# Antibody mutations against a Streptomyces methyltransferase

The target is a class I SAM-dependent methyltransferase from Streptomyces.

Target sequence: MSLFESAAVDYARHRPGIPDEVVRLLAGVLEGIDRPVLLDLGAGTGQVPAALVPAMPRIARVDLVDADEGMLREAAARLPSLPSAGTIAFHTMPAEEFTTPHAGYRNRRRIIT

Starting Fv, with heavy (HC) and light (LC) chains each numbered sequentially: VH: QVQLQQSDAELVKPGASVKISCKASGYNIYGTFMHWAKQKPEQGLEWIGYILPSLGLEKYNEKFKGKATLTADKSSSTAYMQLNSLTSEDSAVYFCKRWDGIHWGQGTTLTVSS VL: DIQMTQSPASLSVSVGETVTITCRASENIHKQLAWYQQKQGKSPQLLVYAADILMDGVPSRFSGSGSGTQYSLKINSLQSEDFGSYYCQHNYELPYTFGGGTRLEIK

A model of the two together, with the target as the first chain:
């Protein structure tokens, strides 16, 4: 992923939800990239994966990290309705304590939000 | 290799309860969804519900509320479905599956004798 | 609840023919639809998700299409291993209902 593309992904990380224009940009940039992974640090109620997964249904893995279990419960309720053939996992912990799973992230393009 | 291994077929009497297991190997079920489905030969597939073990979250098809109870055991990486107050209408094959739809258990045949 | 009306219920066809199976949802499901193949005595296997994304390892003779309430699975140049049952399922909102199924039999 180019530096510009990485910066666009990082920018989207800090907004409540993601504007449709940013979602379409990311989907276009990642078109043809095999099975990227999405890491949502500070996931809240899952608004980021809820916007990105429908636009990028080839995502291999989504990890949602939030210290607030209640937020992750709401995210889990939102996300089972999303189309996905990959893995989705929820981690109740501070973002600074999360360590990426080696096997799920090796040799894959990453979207970190 | 991901595999979901379900418990053996059950023959039970009406009014009894049964607990079907679904043991996962090759991944950790704790932070991911496990779904359950019912299949009768002439009525096809019905979605029962899901569990997310790490958050203790369960959701059920309204048709199965009170009939099915979903639980899981983190240490054994095993999901369970308990079916209560069994009748002949509960005779079916029951599947566990990952939310991704790729990995299904082999199915557990439940026969409720009249 | 969103109802999935799947047709036909059964089909008797020959190897080499082209088959189309349809599912109609009672409401817009926004392409949140999967197609499964099930061989007799086996568990279902995912062929297509998100209406039109083919799973890895599924032959290219299979394709999914549709949007809104109308969806189809097409099998070009049918092979002997394609006989079995096919189901659609939406995952748009709870409960995630299945279509009634299509049994595809060799003629």
């Amino acid at each position: 992923m180019s530096l510009f593309e990485s910066a666009a992904v990082d920018y989207a990380r800090h907004r409540p939800g993601i504007p449709d224009e940013v979602v379409r940009l990311l989907a276009g940039v990642l078109e043809g990239i095999d099975r990227p992974v999405l890491l949502d640090l500070g996931a809240g109620t899952g608004q980021v994966p809820a916007a990105l997964v429908p636009a990028m249904p080839r995502i291999a893995r989504v990890d949602l990290v939030d210290a607030d279990e209640g937020m992750l419960r709401e995210a889990a309720a939102r996300l089972p309705s999303l189309p996905s053939a990959g893995t989705i996992a929820f981690h109740t912990m501070p973002a600074e304590e999360f360590t990426t799973p080696h096997a799920g992230y090796r040799n894959r393009r990453r979207i970190i939000t | 290799q991901v595999q979901l291994q379900q418990s053996d077929a059950e023959l039970v009497k009406p009014g009894a309860s049964v607990k079907i297991s679904c043991k996962a190997s090759g991944y950790n079920i704790y932070g991911t969804f496990m779904h359950w489905a019912k299949q009768k030969p002439e009525q096809g597939l019905e979605w029962i519900g899901y569990i997310l073990p790490s958050l203790g979250l369960e959701k059920y098809n309204e048709k199965f509320k009170g009939k099915a109870t979903l639980t899981a055991d983190k240490s054994s990486s095993t999901a369970y479905m308990q079916l209560n107050s069994l009748t002949s209408e509960d005779s079916a094959v029951y599947f566990c599956k990952r939310w991704d739809g790729i990995h299904w258990g082999q199915g557990t045949t439940l026969t409720v004798s009249s | 609840d969103i109802q999935m009306t799947q047709s036909p219920a059964s089909l008797s066809v020959s190897v080499g023919e082209t088959v189309t199976i349809t599912c109609r949802a009672s409401e817009n499901i926004h392409k949140q639809l999967a197609w499964y193949q099930q061989k007799q005595g086996k568990s279902p296997q995912l062929l297509v998700y998100a209406a039109d994304i083919l799973m890895d390892g599924v032959p290219s003779r299979f394709s999914g299409s549709g949007s809104g309430t109308q969806y189809s699975l097409k099998i070009n140049s049918l092979q002997s291993e394609d006989f079995g049952s096919y189901y659609c399922q939406h995952n748009y909102e709870l409960p995630y209902t299945f279509g009634g199924g299509t049994r595809l039999e060799i003629k």

All structures and binding effects here come from computation, not measurement.

## Step 1: HC L57Y and LC Y49V

HC L57, in CDR-H2, rests on target A76. Framework residue LC Y49 contacts target P57, S84 and A85 and hydrogen-bonds to the P57 backbone. Predicted affinity for the pair is compromised, so the starting design remains the parent.

No reliable binding pose emerges. Valine lacks tyrosine's reach and hydroxyl, but either mutation could be responsible.

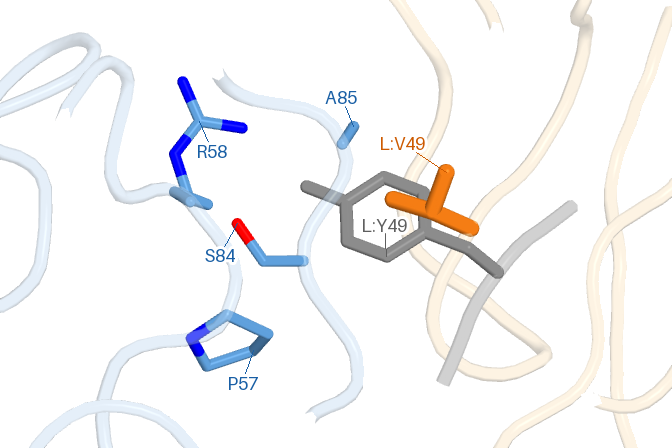
LC Y49V near target P57, R58, S84 and A85, with the old side chain gray, the new one orange and target residues blue. These views use one predicted model apiece and draw its polar contacts as dashes; the text goes by what most predictions agree on, which may be fewer bonds.

## Step 2: HC G31I

HC G31, in CDR-H1, forms a backbone-to-backbone hydrogen bond with target F90. Against the parent, G31I is predicted to give a far better binder, and it becomes the new parent.

Isoleucine keeps that bond and adds packing on target A89, while HC L57 shifts from target A76 to R73. The gain probably comes from burying nonpolar surface on the target strand, where glycine offers no side chain.

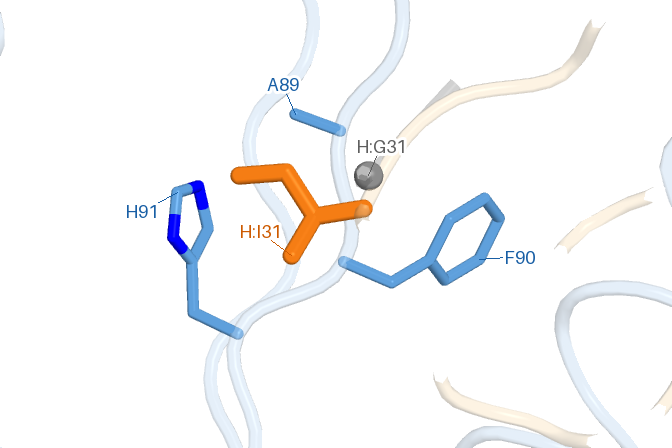
HC G31I beside target A89, F90 and H91.

## Step 3: LC M55I and Y92K

LC M55 in CDR-L2 only grazes target A85, as LC Y92 in CDR-L3 does target S81. With both mutations introduced, modelled affinity holds about steady, and neither is kept.

The replacements make equally faint contacts, although LC Y49 picks up target S84. Both positions seem too peripheral for these changes to matter.

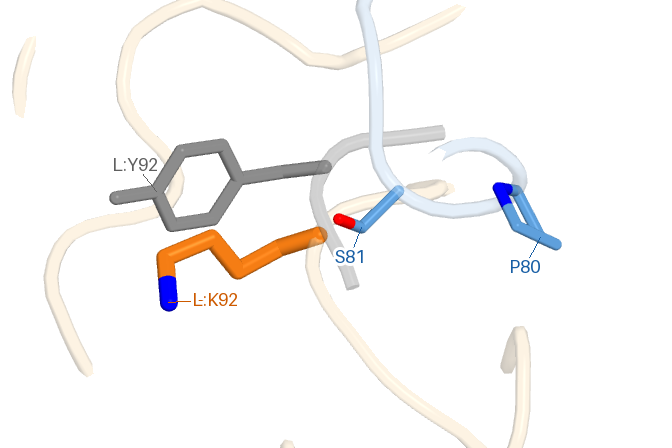
LC Y92K near target P80 and S81.

## Step 4: LC Q32Y

LC Q32, in CDR-L1, hydrogen-bonds to the backbone of target S81. Predicted affinity for Q32Y is essentially unaltered, and the parent stays.

Tyrosine gives up the bond and lies against target S81, L82 and P83. HC L57 regains target A76, while HC W99 loses target S84. The trades appear to cancel.

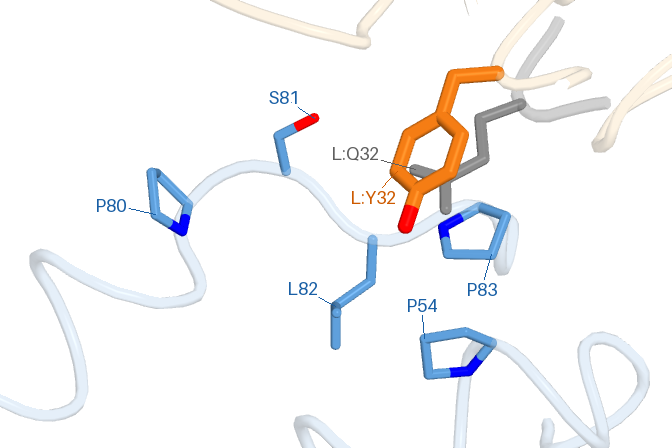
LC Q32Y with target P54 and P80 to P83.

## Step 5: HC I31G and L52D

HC I31 packs on target A89 and bonds to the F90 backbone, while HC L52, in CDR-H2, packs on F90. The double mutant is predicted to be a far poorer binder than the parent and is dropped.

It has no dependable pose. Restoring glycine undoes step 2, and aspartate may add a penalty by placing charge against an aromatic ring.

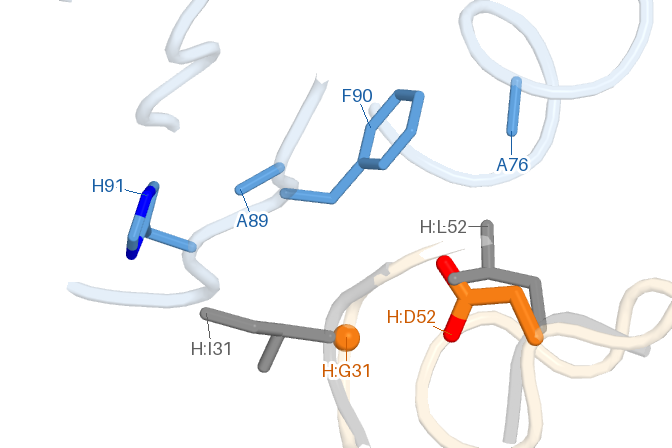
HC I31G and L52D overlaid on the parent's pose, with target A76, A89, F90 and H91.

## Step 6: HC L52Y and L55H

Both CDR-H2 leucines touch target F90. HC L55 also contacts target L72 and makes a backbone hydrogen bond to target R73. With these mutations, computed affinity falls sharply, so the leucines stay.

The pose is uncertain. Two rigid, more polar rings may fit this hydrophobic patch poorly, though their effects cannot be separated.

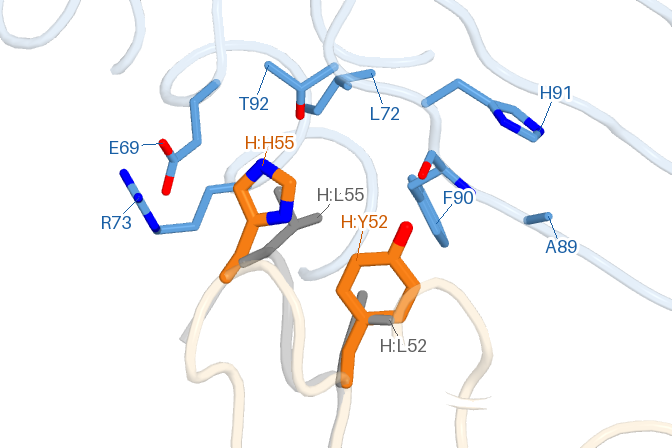
HC L52Y and L55H overlaid on the parent's pose, near target E69, L72, R73 and F90.

## Step 7: HC L55I and L57W

HC L55 bridges target L72 and F90, and HC L57 leans on target R73. Predicted affinity for this pair is severely compromised, and it is discarded.

No pose can be trusted. Tryptophan may crowd the target helix, or isoleucine's branching may disturb the neighbouring packing.

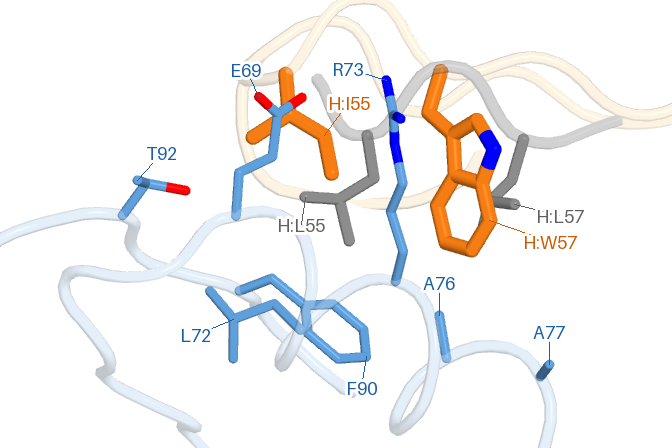
HC L55I and L57W near target L72, R73, A76 and F90.

## Step 8: HC Y50W and LC Y49E

In the parent, HC Y50 of CDR-H2 brushes target A76, and LC Y49 packs on target A85. The model makes this variant a far poorer binder, so it is not kept.

Tryptophan reaches target P80 and HC L55 adds packing on target R73, but glutamate only skims target S84, A85 and G86. Losing the ring over that loop is a plausible cost, consistent with step 1, though neither step isolates it.

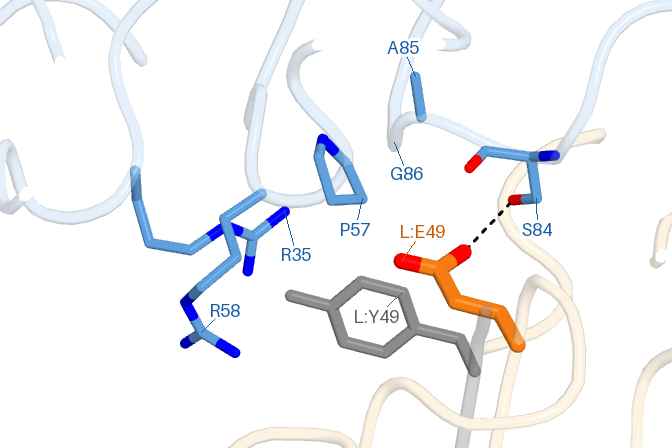
LC Y49E near target P57, R58, S84, A85 and G86.

## Step 9: HC L52P

HC L52 sits against target F90. With proline introduced, predicted affinity drops steeply, and the parent is retained.

The model finds no convincing pose. Proline restricts the backbone and removes an amide hydrogen, so it may distort CDR-H2.

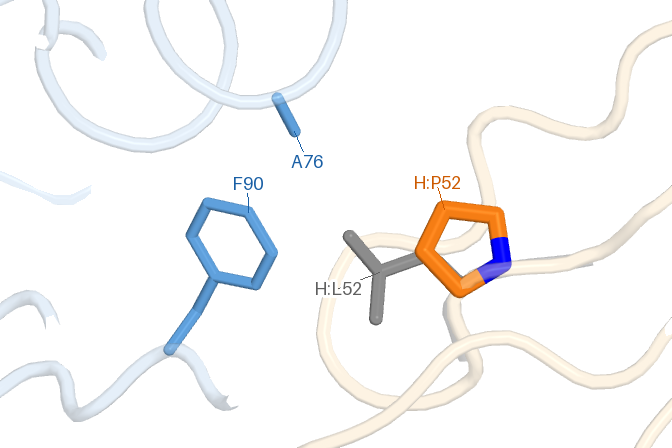
HC L52P overlaid on the parent's pose, with target A76 and F90.

## Step 10: LC E93Y

LC E93, in CDR-L3, has no lasting contact with the target. Predicted affinity for E93Y is about unchanged, and glutamate stays.

Tyrosine finds no steady partner either, which probably explains the result. Elsewhere, HC I102 gains target A85, and LC Y49 takes over target S84 from HC W99.

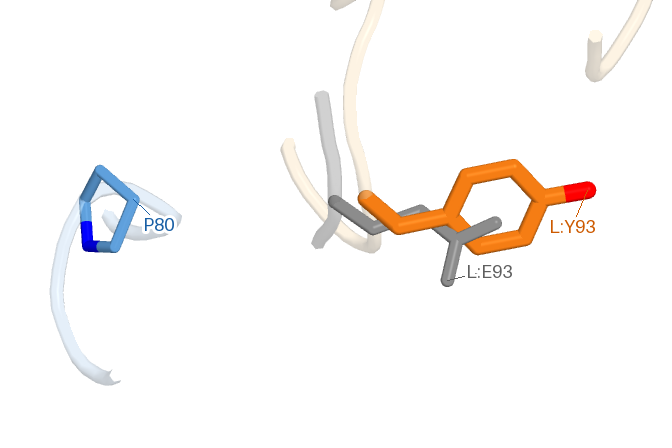
LC E93Y with target P80.

## Step 11: HC T32G and S54D

HC T32, in CDR-H1, packs on target A89, while HC S54, in CDR-H2, lightly touches target E69 and F90. Relative to the parent, a far poorer binder is predicted, and both mutations are dropped.

The pose is unreliable. Glycine removes a packing side chain, and aspartate could repel target E69; either might account for the loss.

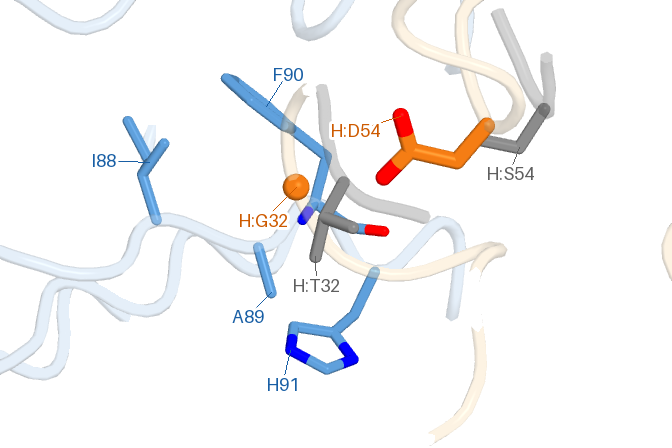
HC T32G and S54D overlaid on the parent's pose, with target I88 to H91.

## Step 12: HC L55I

HC L55, which packs on target L72 and F90, now changes alone. With isoleucine there, modelled affinity falls heavily, so leucine stays.

Isoleucine keeps the backbone bond to target R73 and packs on target E69, L72 and R73, but loses F90. HC L57 also loses target R73. Leucine's shape seems necessary to span helix and strand, and this mutation alone could explain step 7.

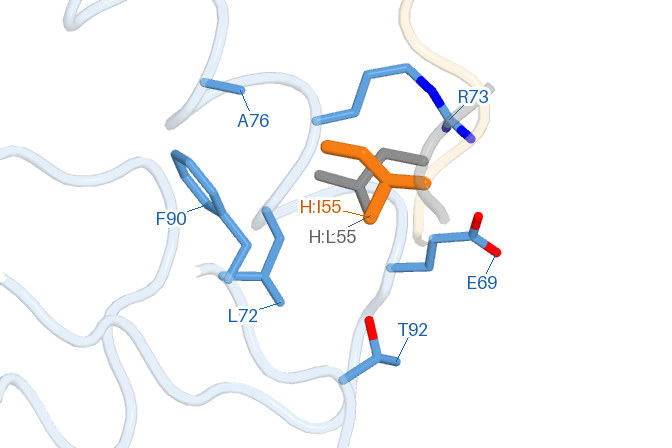
HC L55I among target E69, L72, R73, A76 and F90.

## Step 13: HC L52V and L57V

HC L52 contacts target F90, and HC L57 contacts target R73. Predicted affinity for the two valines is improved, and this variant becomes the parent.

HC V52 retains F90, HC V57 touches both target R73 and A76, and LC Y96 gains a hydrogen bond to the target S81 backbone. Smaller hydrophobic side chains may let CDR-H2 settle more closely, but neither valine can be credited alone.

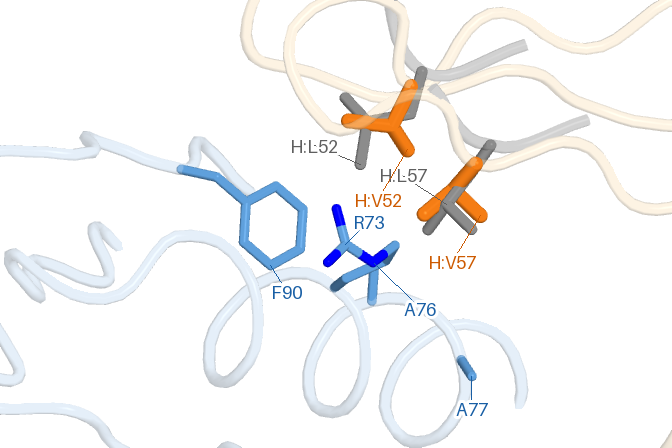
HC L52V and L57V with target R73, A76, A77 and F90.

## Step 14: HC I31E and L55N

HC I31 holds target A89 and the F90 backbone, while HC L55 packs on target L72, R73 and F90. Against the new parent, this pair is predicted to bind far more weakly and is set aside.

No credible pose results. Both mutations put polar groups at nonpolar contacts, where shedding water is probably costly.

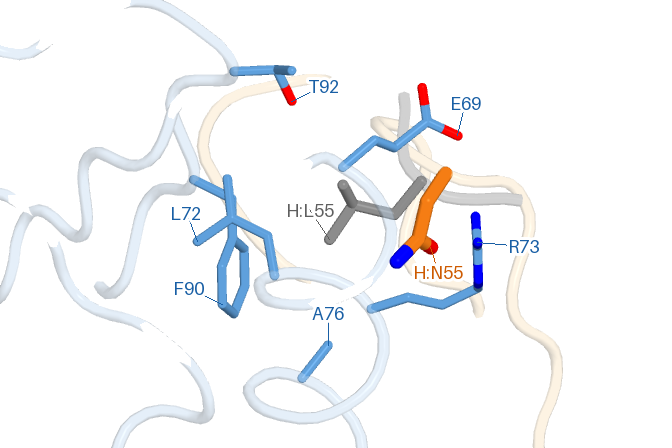
HC L55N overlaid on the parent's pose, near target L72, R73 and F90.

## Step 15: HC V52Y and W99T

HC V52 rests on target F90, and HC W99, in CDR-H3, on target S84. With both replaced, computed affinity falls, and the parent stands.

HC Y52 packs on F90 and bonds to its backbone, HC T99 touches target S81, and HC K59 reaches target A77. However, HC I31 loses both its A89 packing and its F90 bond. Tyrosine may displace it from the strand, though losing tryptophan's broad surface could also matter.

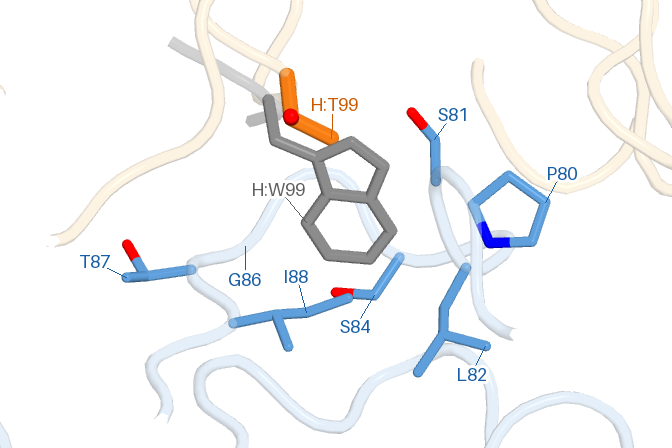
HC W99T with target P80, S81, L82, S84 and I88.

## Step 16: HC F33Y and G101L

HC F33, in CDR-H1, packs among target A76, P80, I88 and F90. HC G101, in CDR-H3, makes no stable contact. Predicted affinity for the pair is improved, and both mutations are carried forward.

Tyrosine preserves the ring's packing and adds a hydrogen bond to the target A76 backbone, while leucine just brushes target S84. HC W99 gains target P80 and HC I102 gains target A85, whereas HC R98 loses its bond to target T87 and LC Y96 its packing on P80. The new hydroxyl is an appealing explanation, but leucine may also help by reshaping CDR-H3.

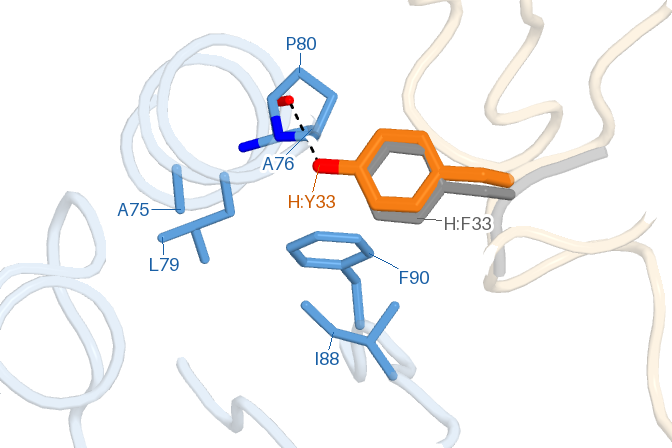
HC F33Y among target A76, P80, I88 and F90.

## What the predictions favor

The best design carries HC G31I, F33Y, L52V, L57V and G101L. It has a confidently modelled interface and is predicted to bind far better than the start.

Final sequences: VH: QVQLQQSDAELVKPGASVKISCKASGYNIYITYMHWAKQKPEQGLEWIGYIVPSLGVEKYNEKFKGKATLTADKSSSTAYMQLNSLTSEDSAVYFCKRWDLIHWGQGTTLTVSS VL: DIQMTQSPASLSVSVGETVTITCRASENIHKQLAWYQQKQGKSPQLLVYAADILMDGVPSRFSGSGSGTQYSLKINSLQSEDFGSYYCQHNYELPYTFGGGTRLEIK

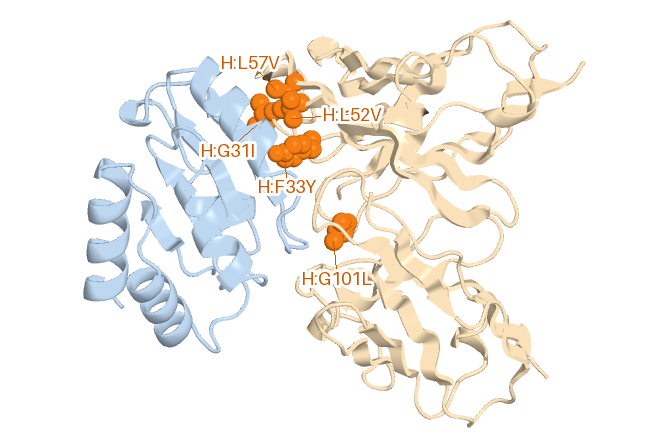
The final complex, with the target pale blue, the binder pale orange and mutated side chains as orange spheres.

The predictions favor closely fitted hydrophobic side chains around target F90. Isoleucine at HC 31 covers target A89 while its backbone pairs with F90, and leucine at HC 55 joins F90 to target L72 and R73. Compact valines suit HC 52 and 57 as a pair. Tyrosine at HC 33 fits among target A76, P80, I88 and F90 and bonds to the A76 backbone.

Along the target loop from P80 to G86, the favored design keeps HC W99 and LC Y49 for aromatic packing, the latter also reaching target P57. HC W99 and LC Q32, N91 and Y96 supply hydrogen bonds to that loop's backbone. The changes tried at LC 32, 55, 92 and 93 make little predicted difference.

The clearest things to avoid are proline at HC 52 and isoleucine at HC 55. Paired mutations also argue, less directly, against charge or added polarity at HC 31, 52, 54 and 55, large rings at HC 52 and 57, and removing the side chain at HC 32 or the rings at HC 99 and LC 49.